Side-chain swaps in a nanobody against a nucleotidyl transferase domain protein

The target was a polymerase nucleotidyl transferase domain-containing protein.

Target sequence: MIKPKKIKVIIKRISEKIQREYRPQKIILFGSYAWGKPGRYSDIDLFIIKKTKARHIDRSIEIRKILTKENGMVGLDPIVYTPDETDHRLRIGDDFIRKIMAKGMVLYG

Starting nanobody, numbered sequentially along the chain: QVQLQESGGGLVQAGGSLRLSCAASGSTSNIDLMGWYRQAPGKQREFVAISTRNILYPAGSVKGRFTISRDNAKNTVYLQMNSLEPEDTAVYYCNVGDGDENYWGQGTQVTVSA

Computed backbone of the complex, before any changes:
Amino acid sequence: MIKPKKIKVIIKRISEKIQREYRPQKIILFGSYAWGKPGRYSDIDLFIIKKTKARHIDRSIEIRKILTKENGMVGLDPIVYTPDETDHRLRIGDDFIRKIMAKGMVLYG
Amino acid sequence: QVQLQESGGGLVQAGGSLRLSCAASGSTSNIDLMGWYRQAPGKQREFVAISTRNILYPAGSVKGRFTISRDNAKNTVYLQMNSLEPEDTAVYYCNVGDGDENYWGQGTQVTVSA
Repeated sequence: MIKPKKIKVIIKRISEKIQREYRPQKIILFGSYAWGKPGRYSDIDLFIIKKTKARHIDRSIEIRKILTKENGMVGLDPIVYTPDETDHRLRIGDDFIRKIMAKGMVLYG
Repeated sequence: QVQLQESGGGLVQAGGSLRLSCAASGSTSNIDLMGWYRQAPGKQREFVAISTRNILYPAGSVKGRFTISRDNAKNTVYLQMNSLEPEDTAVYYCNVGDGDENYWGQGTQVTVSA
């Protein structure tokens, strides 16, 4: 089990590397490490807003490649939307995106 | 269970400013998200801005001109609208979420004259 102090360091390191190498507009932590009770096998869930023309799956792959060693044996689950996709999801009332905005923790932006 | 009271709309000339308010009352202890949408005649409802305790997120179309803010003690969300354009003419709706339900205000008319 990763101690609370150590996971905060890992999350900070991950956020800083994404900022440097991917240069997104916003990074939001969600899921168990933001609003739940993280367990031994909890993933780090990140919602990232980045202007890009890449397909959804290619965005996730890029983030995982950037973070090959930074997650410290903790699973990583990145979701990347463009600003326009985020605006659209909020327009249609997407409950998942609304929850991330409501209860997520802003790491950058 | 949640009642919304919107105020602050009206008629303003282009370049002017308005401040909208939306106060929530009733069962408000679980409110996570407060925000604004708008709908112009003949158009789909458009996202304007949302506020949580951690996030202020204006839509791209209004970023830099509109500012959302929140007074948690009063359960009130505000929308400061600056540099208004005729294209901002719409009915503005307050929207409040408590995790399970979404509540909508009745709307307040904003009209921006050239």

Every structure and binding outcome described here came from computation, not from experiment.

1. D32S/L33R was predicted to bind worse than the starting nanobody, the first reference. Binder D32 had formed a salt bridge with target K103, and L33 had rested against target R98 and A102. The variant could not be placed reliably. Removing an acid and adding arginine beside these basic residues may have turned attraction into repulsion.

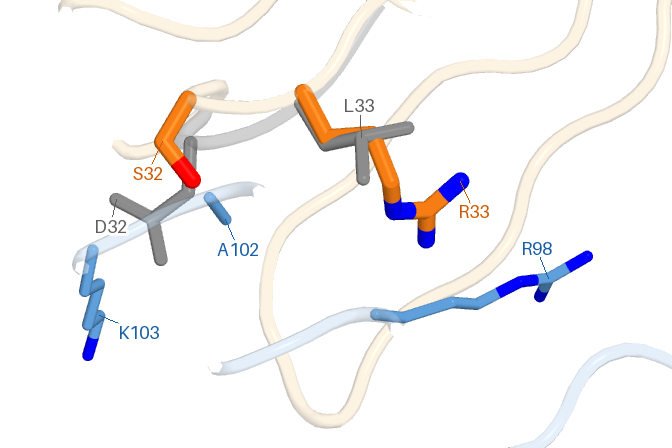
D32S/L33R near target R98, A102 and K103, with old side chains gray, new ones orange and target residues blue. Here and below, any dashes link polar atoms that lie close in one sampled model; the text counts only contacts that most of the models share.

2. N95W/N102W was expected to reduce affinity. Both CDR3 asparagines had hydrogen-bonded to target R98, and no dependable complex emerged after the swaps. Tryptophan is bulky and has no side-chain oxygen to accept a bond from arginine, which could explain the loss.

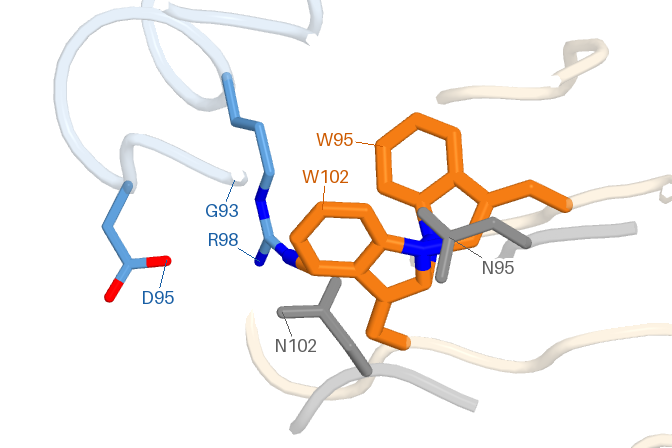
N95W/N102W beside target G93, D95 and R98.

3. By the model, Y57T/G97S was less likely to bind. In CDR2, Y57 had lain against target I49, T86, L90 and M101 and hydrogen-bonded to D87, while binder G97 had no lasting contact. The variant's placement was uncertain, but threonine was probably too short to cover the tyrosine's patch.

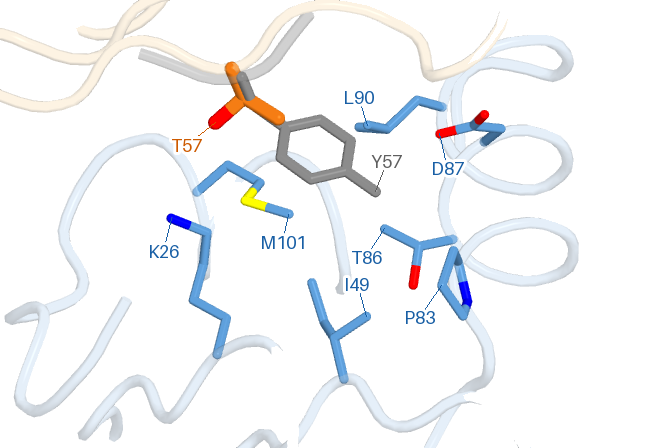
Y57T laid onto the reference pose, among target I49, T86, D87, L90 and M101.

4. Weaker binding was predicted for T52K/G97Q. Binder T52 had sat against target M101 and A102, hydrogen-bonding to the M101 backbone, whereas G97 had no steady partner. No trustworthy pose resulted. A long lysine may have fitted the threonine's site poorly, though the glutamine could also have mattered.

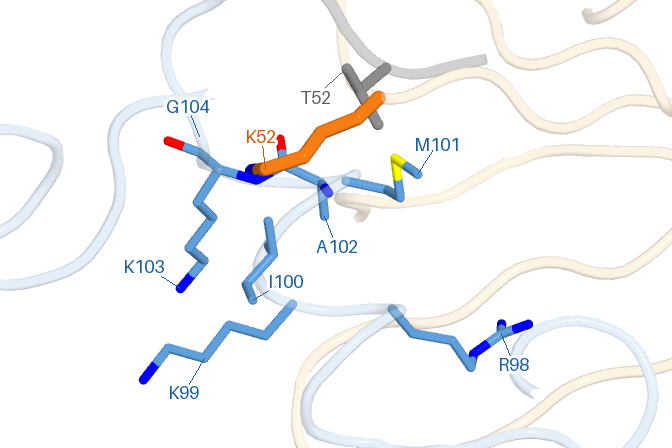
T52K overlaid on the reference pose, beside the target stretch from R98 to G104.

5. L33I/A59I was predicted to bind worse. Binder L33 had contacted target R98 and A102, and A59 had only grazed target D87. Isoleucine preserved the hydrophobic character of position 33 but added bulk at 59. With no reliable structure for the variant, the cause was unclear.

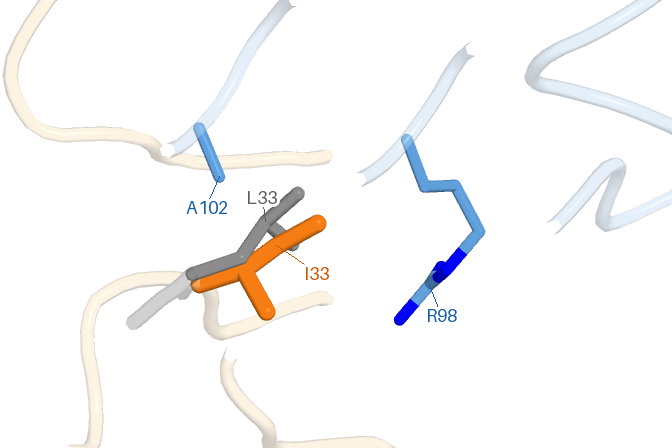
L33I next to target R98 and A102.

6. A59R alone was expected to reduce affinity. The binder's alanine had just brushed target D87, so arginine might have offered a salt bridge, yet the model found no convincing arrangement. This position may have had little room for a large side chain, even one of complementary charge.

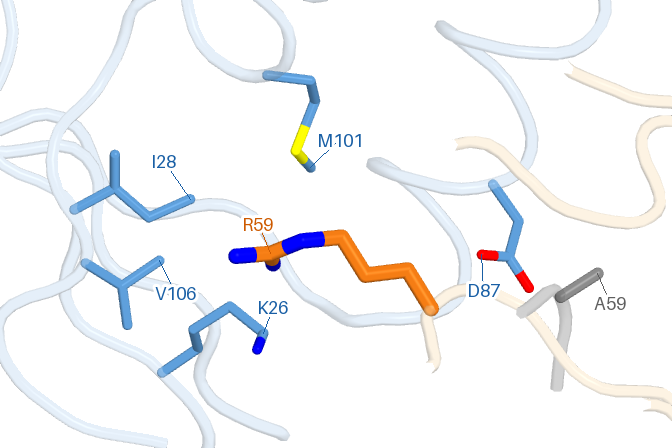
A59R placed on the reference pose, with target K26, I28, D87, M101 and V106.

7. L33I/I55L was predicted to bind more tightly and became the reference. Binder I33 kept the contacts with target R98 and A102, while L55 stayed against target M101 and V106 but no longer reached I28. The contacts alone did not explain the gain. Different branching may have improved the fit at either position.

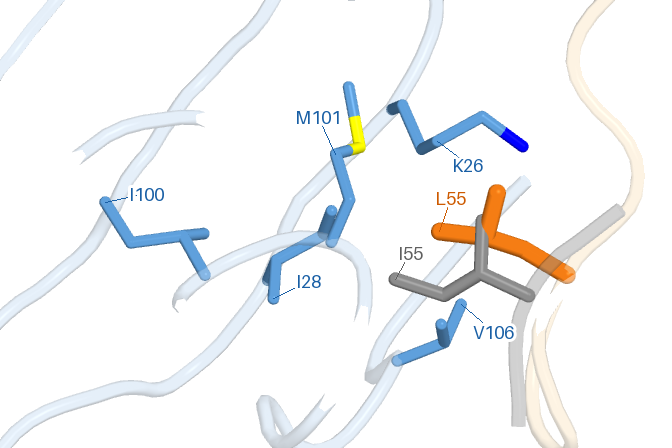
I55L among target I28, M101 and V106.

8. With Y57F/A59V, the model made binding far less likely. Binder Y57 had covered target K26, I49, T86, L90 and M101 and hydrogen-bonded to D87, which binder A59 lightly touched. The variant had no well-defined pose. The missing hydroxyl, the bulkier valine or both could have been responsible.

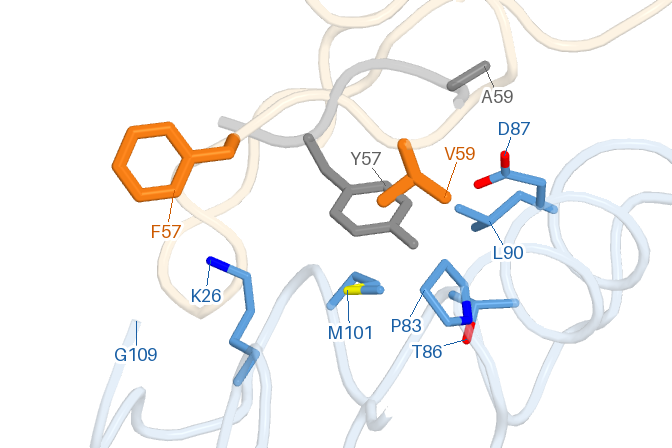
Y57F/A59V laid onto the reference pose, near target K26, T86, D87, L90 and M101.

9. D32W/L55E was expected to reduce affinity sharply. The swaps removed the acid that had paired with target K103 and put a charge where leucine had met target M101 and V106. No reliable complex was obtained, but either losing a salt bridge or burying a carboxylate against nonpolar residues could have been costly.

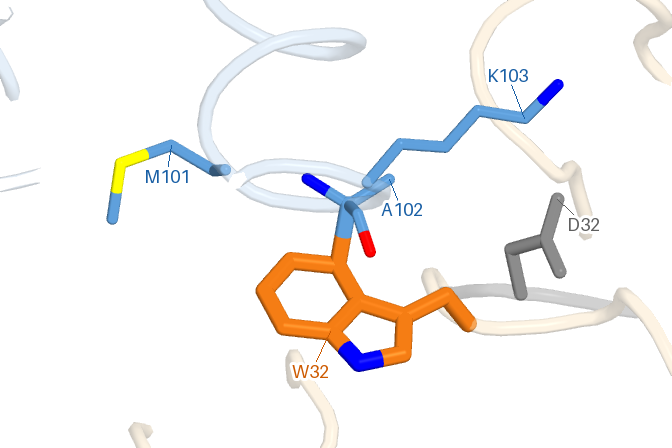
D32W beside target M101, A102 and K103.

10. Much weaker binding was predicted for L55S/A59D, and its placement was unresolved. Serine probably could not replace leucine's hydrophobic contact with target M101 and V106. Aspartate, meanwhile, may have been repelled by target D87, which the alanine had skimmed.

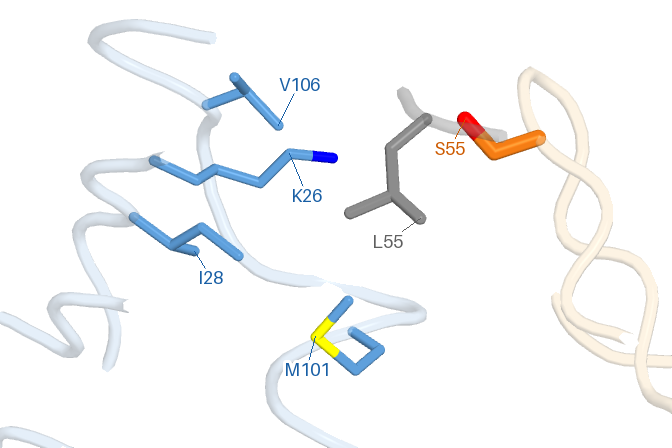
L55S near target K26, I28, M101 and V106.

11. D32E/I33N was predicted to bind far worse, with no dependable pose. Glutamate kept the charge that had paired with target K103, but its extra length may have spoiled the geometry. Polar asparagine may also have been a poor substitute for isoleucine against target R98 and A102.

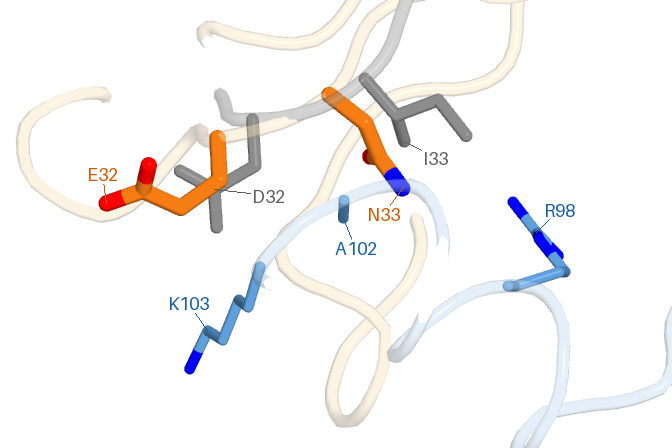
D32E/I33N alongside target R98, A102 and K103.

12. G97Y alone was expected to enhance affinity greatly and was carried into the reference. Where the CDR3 glycine had made no persistent contact, tyrosine hydrogen-bonded to target D95 and lay against target R98. The gain probably came from matching both neighbours, since an aromatic ring suits an arginine and a hydroxyl suits a carboxylate.

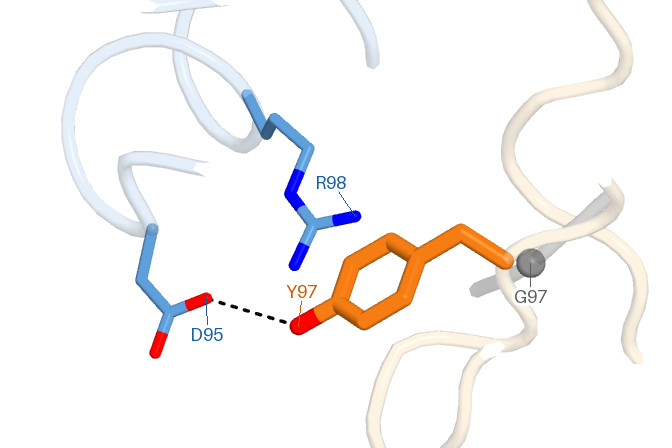
G97Y with target D95 and R98.

13. Y57F alone was far less likely to bind, by the model, and could not be positioned with confidence. In this reference, binder Y57 still touched target K26, I49, T86, L90 and M101 but no longer hydrogen-bonded to D87. The hydroxyl therefore appeared to matter for a reason the contacts did not reveal.

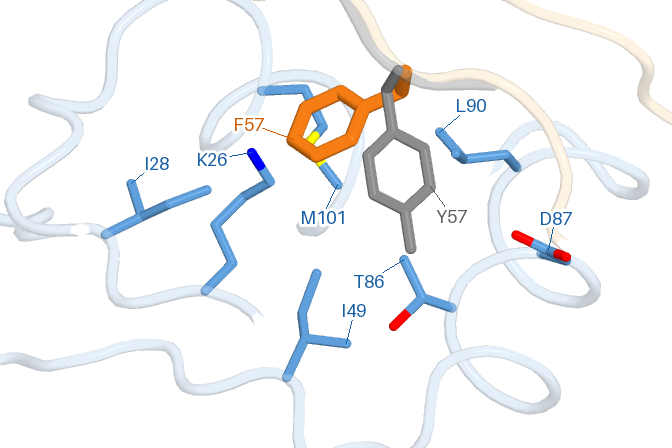
Y57F superimposed on the reference pose, among target K26, I49, T86, D87, L90 and M101.

14. Y97L/N102S was predicted to bind more weakly. Binder L97 still leaned on target R98 but lost the hydrogen bond to target D95. Binder S102 made no steady contact, whereas asparagine had bonded to R98. Together, the swaps suggested that packing alone could not replace these polar links.

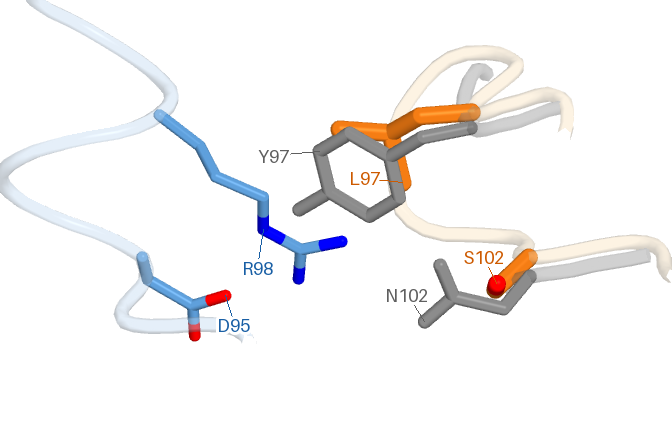
Y97L/N102S near target D95 and R98.

15. Tighter binding was predicted for L56N/N102D, which became the reference. Binder D102 turned the hydrogen bond with target R98 into a salt bridge, and binder D32 gained a contact with target A102. Position 56 had no stable target contact before or after. The new charge pair was the likelier explanation, although neither swap was tested alone.

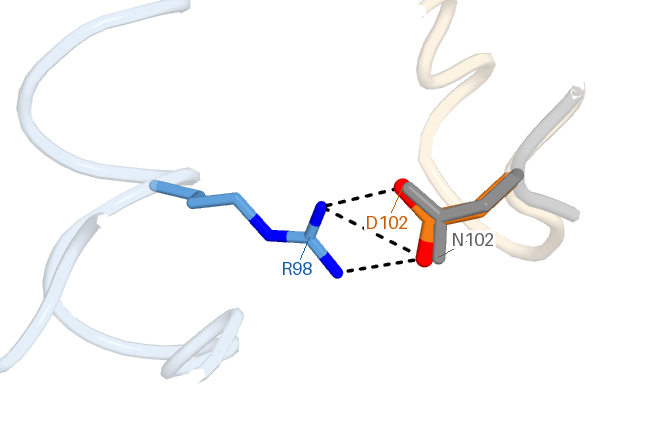
N102D beside target R98.

16. D32E/L55A was expected to reduce affinity substantially and gave no credible pose. Binder D32 had engaged target A102 and K103, and L55 had covered target M101 and V106. Alanine probably left that hydrophobic patch underfilled. As in variant 11, the longer glutamate may have contributed, but its effect could not be separated.

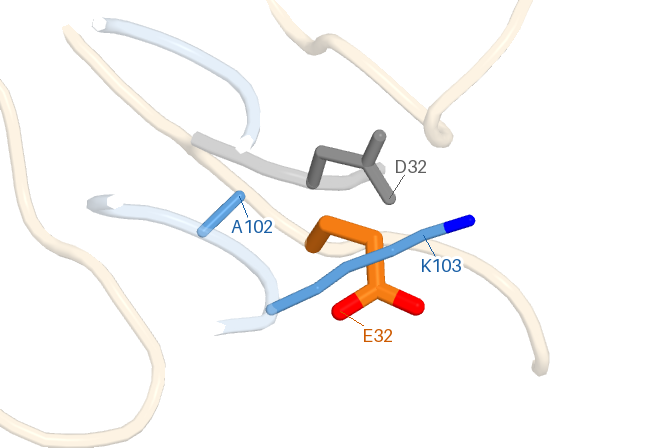
D32E next to target A102 and K103.

17. Y57R/A59L was predicted to bind much worse. Binder R57 made a salt bridge with target D87 in place of tyrosine's broad packing, and L59 pressed against target D87, L90 and R91, where alanine had hardly reached D87. The nanobody shifted, losing the salt bridge from its D32 to target K103, the bond from its Y37 to the target L90 backbone, and its F47 contact with target D87. The new contacts apparently did not repay those losses.

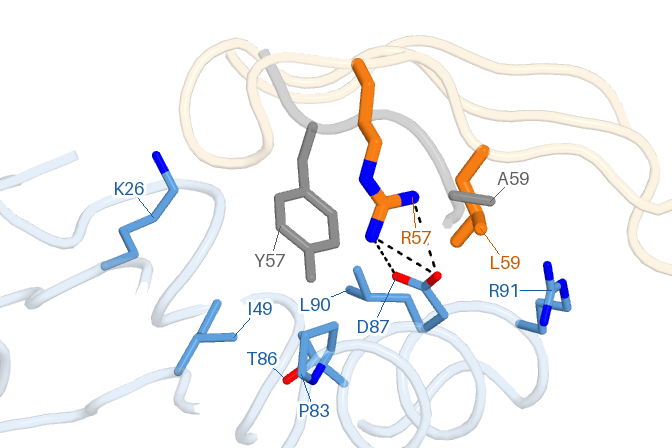
Y57R/A59L among target K26, I49, T86, D87, L90 and R91.

The best design overall was variant 15, carrying L33I/I55L/L56N/G97Y/N102D. It was predicted to bind far better than the starting nanobody, with a confidently modelled interface.

Final sequence: QVQLQESGGGLVQAGGSLRLSCAASGSTSNIDIMGWYRQAPGKQREFVAISTRNLNYPAGSVKGRFTISRDNAKNTVYLQMNSLEPEDTAVYYCNVYDGDEDYWGQGTQVTVSA

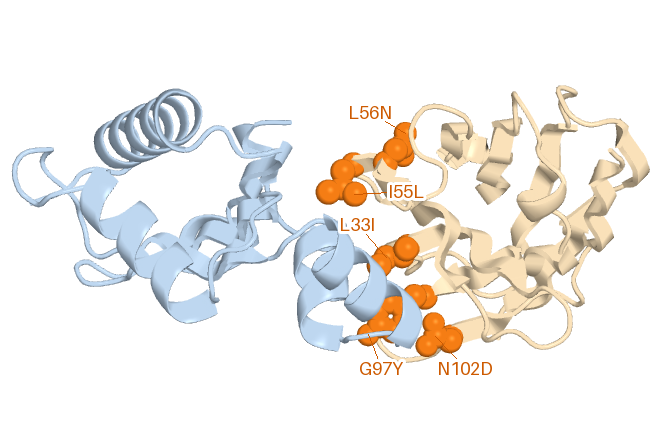
The whole final complex, with the target pale blue, the binder pale orange and side chains that differ from the start as orange spheres.

The predictions favored a hydrophobic centre supplied by CDR2. Binder Y57 spread across target K26, I49, T86, L90 and M101, and leucine at 55 covered target M101 and V106. Binder F47 and I50, never varied, added packing around target L90. Hydrogen bonds tied binder Y37, T52 and N54 to the target backbone, and the binder's G60 backbone to target D87.

Around that centre, the model preferred short acids facing the target's basic residues: binder D32 at K103 and binder D102 at R98. It also favored a nonpolar isoleucine at 33, against target R98 and A102. The clearest single predicted gain was tyrosine at 97, reaching target D95 and R98.

The predictions argued against replacing binder Y57, even with phenylalanine, and every variant that enlarged A59 fared worse. On the less certain evidence of paired swaps, they also disfavored small or charged residues at binder position 55, polar or basic ones at 33, lysine at 52, tryptophans at 95 and 102, and each tested replacement of D32.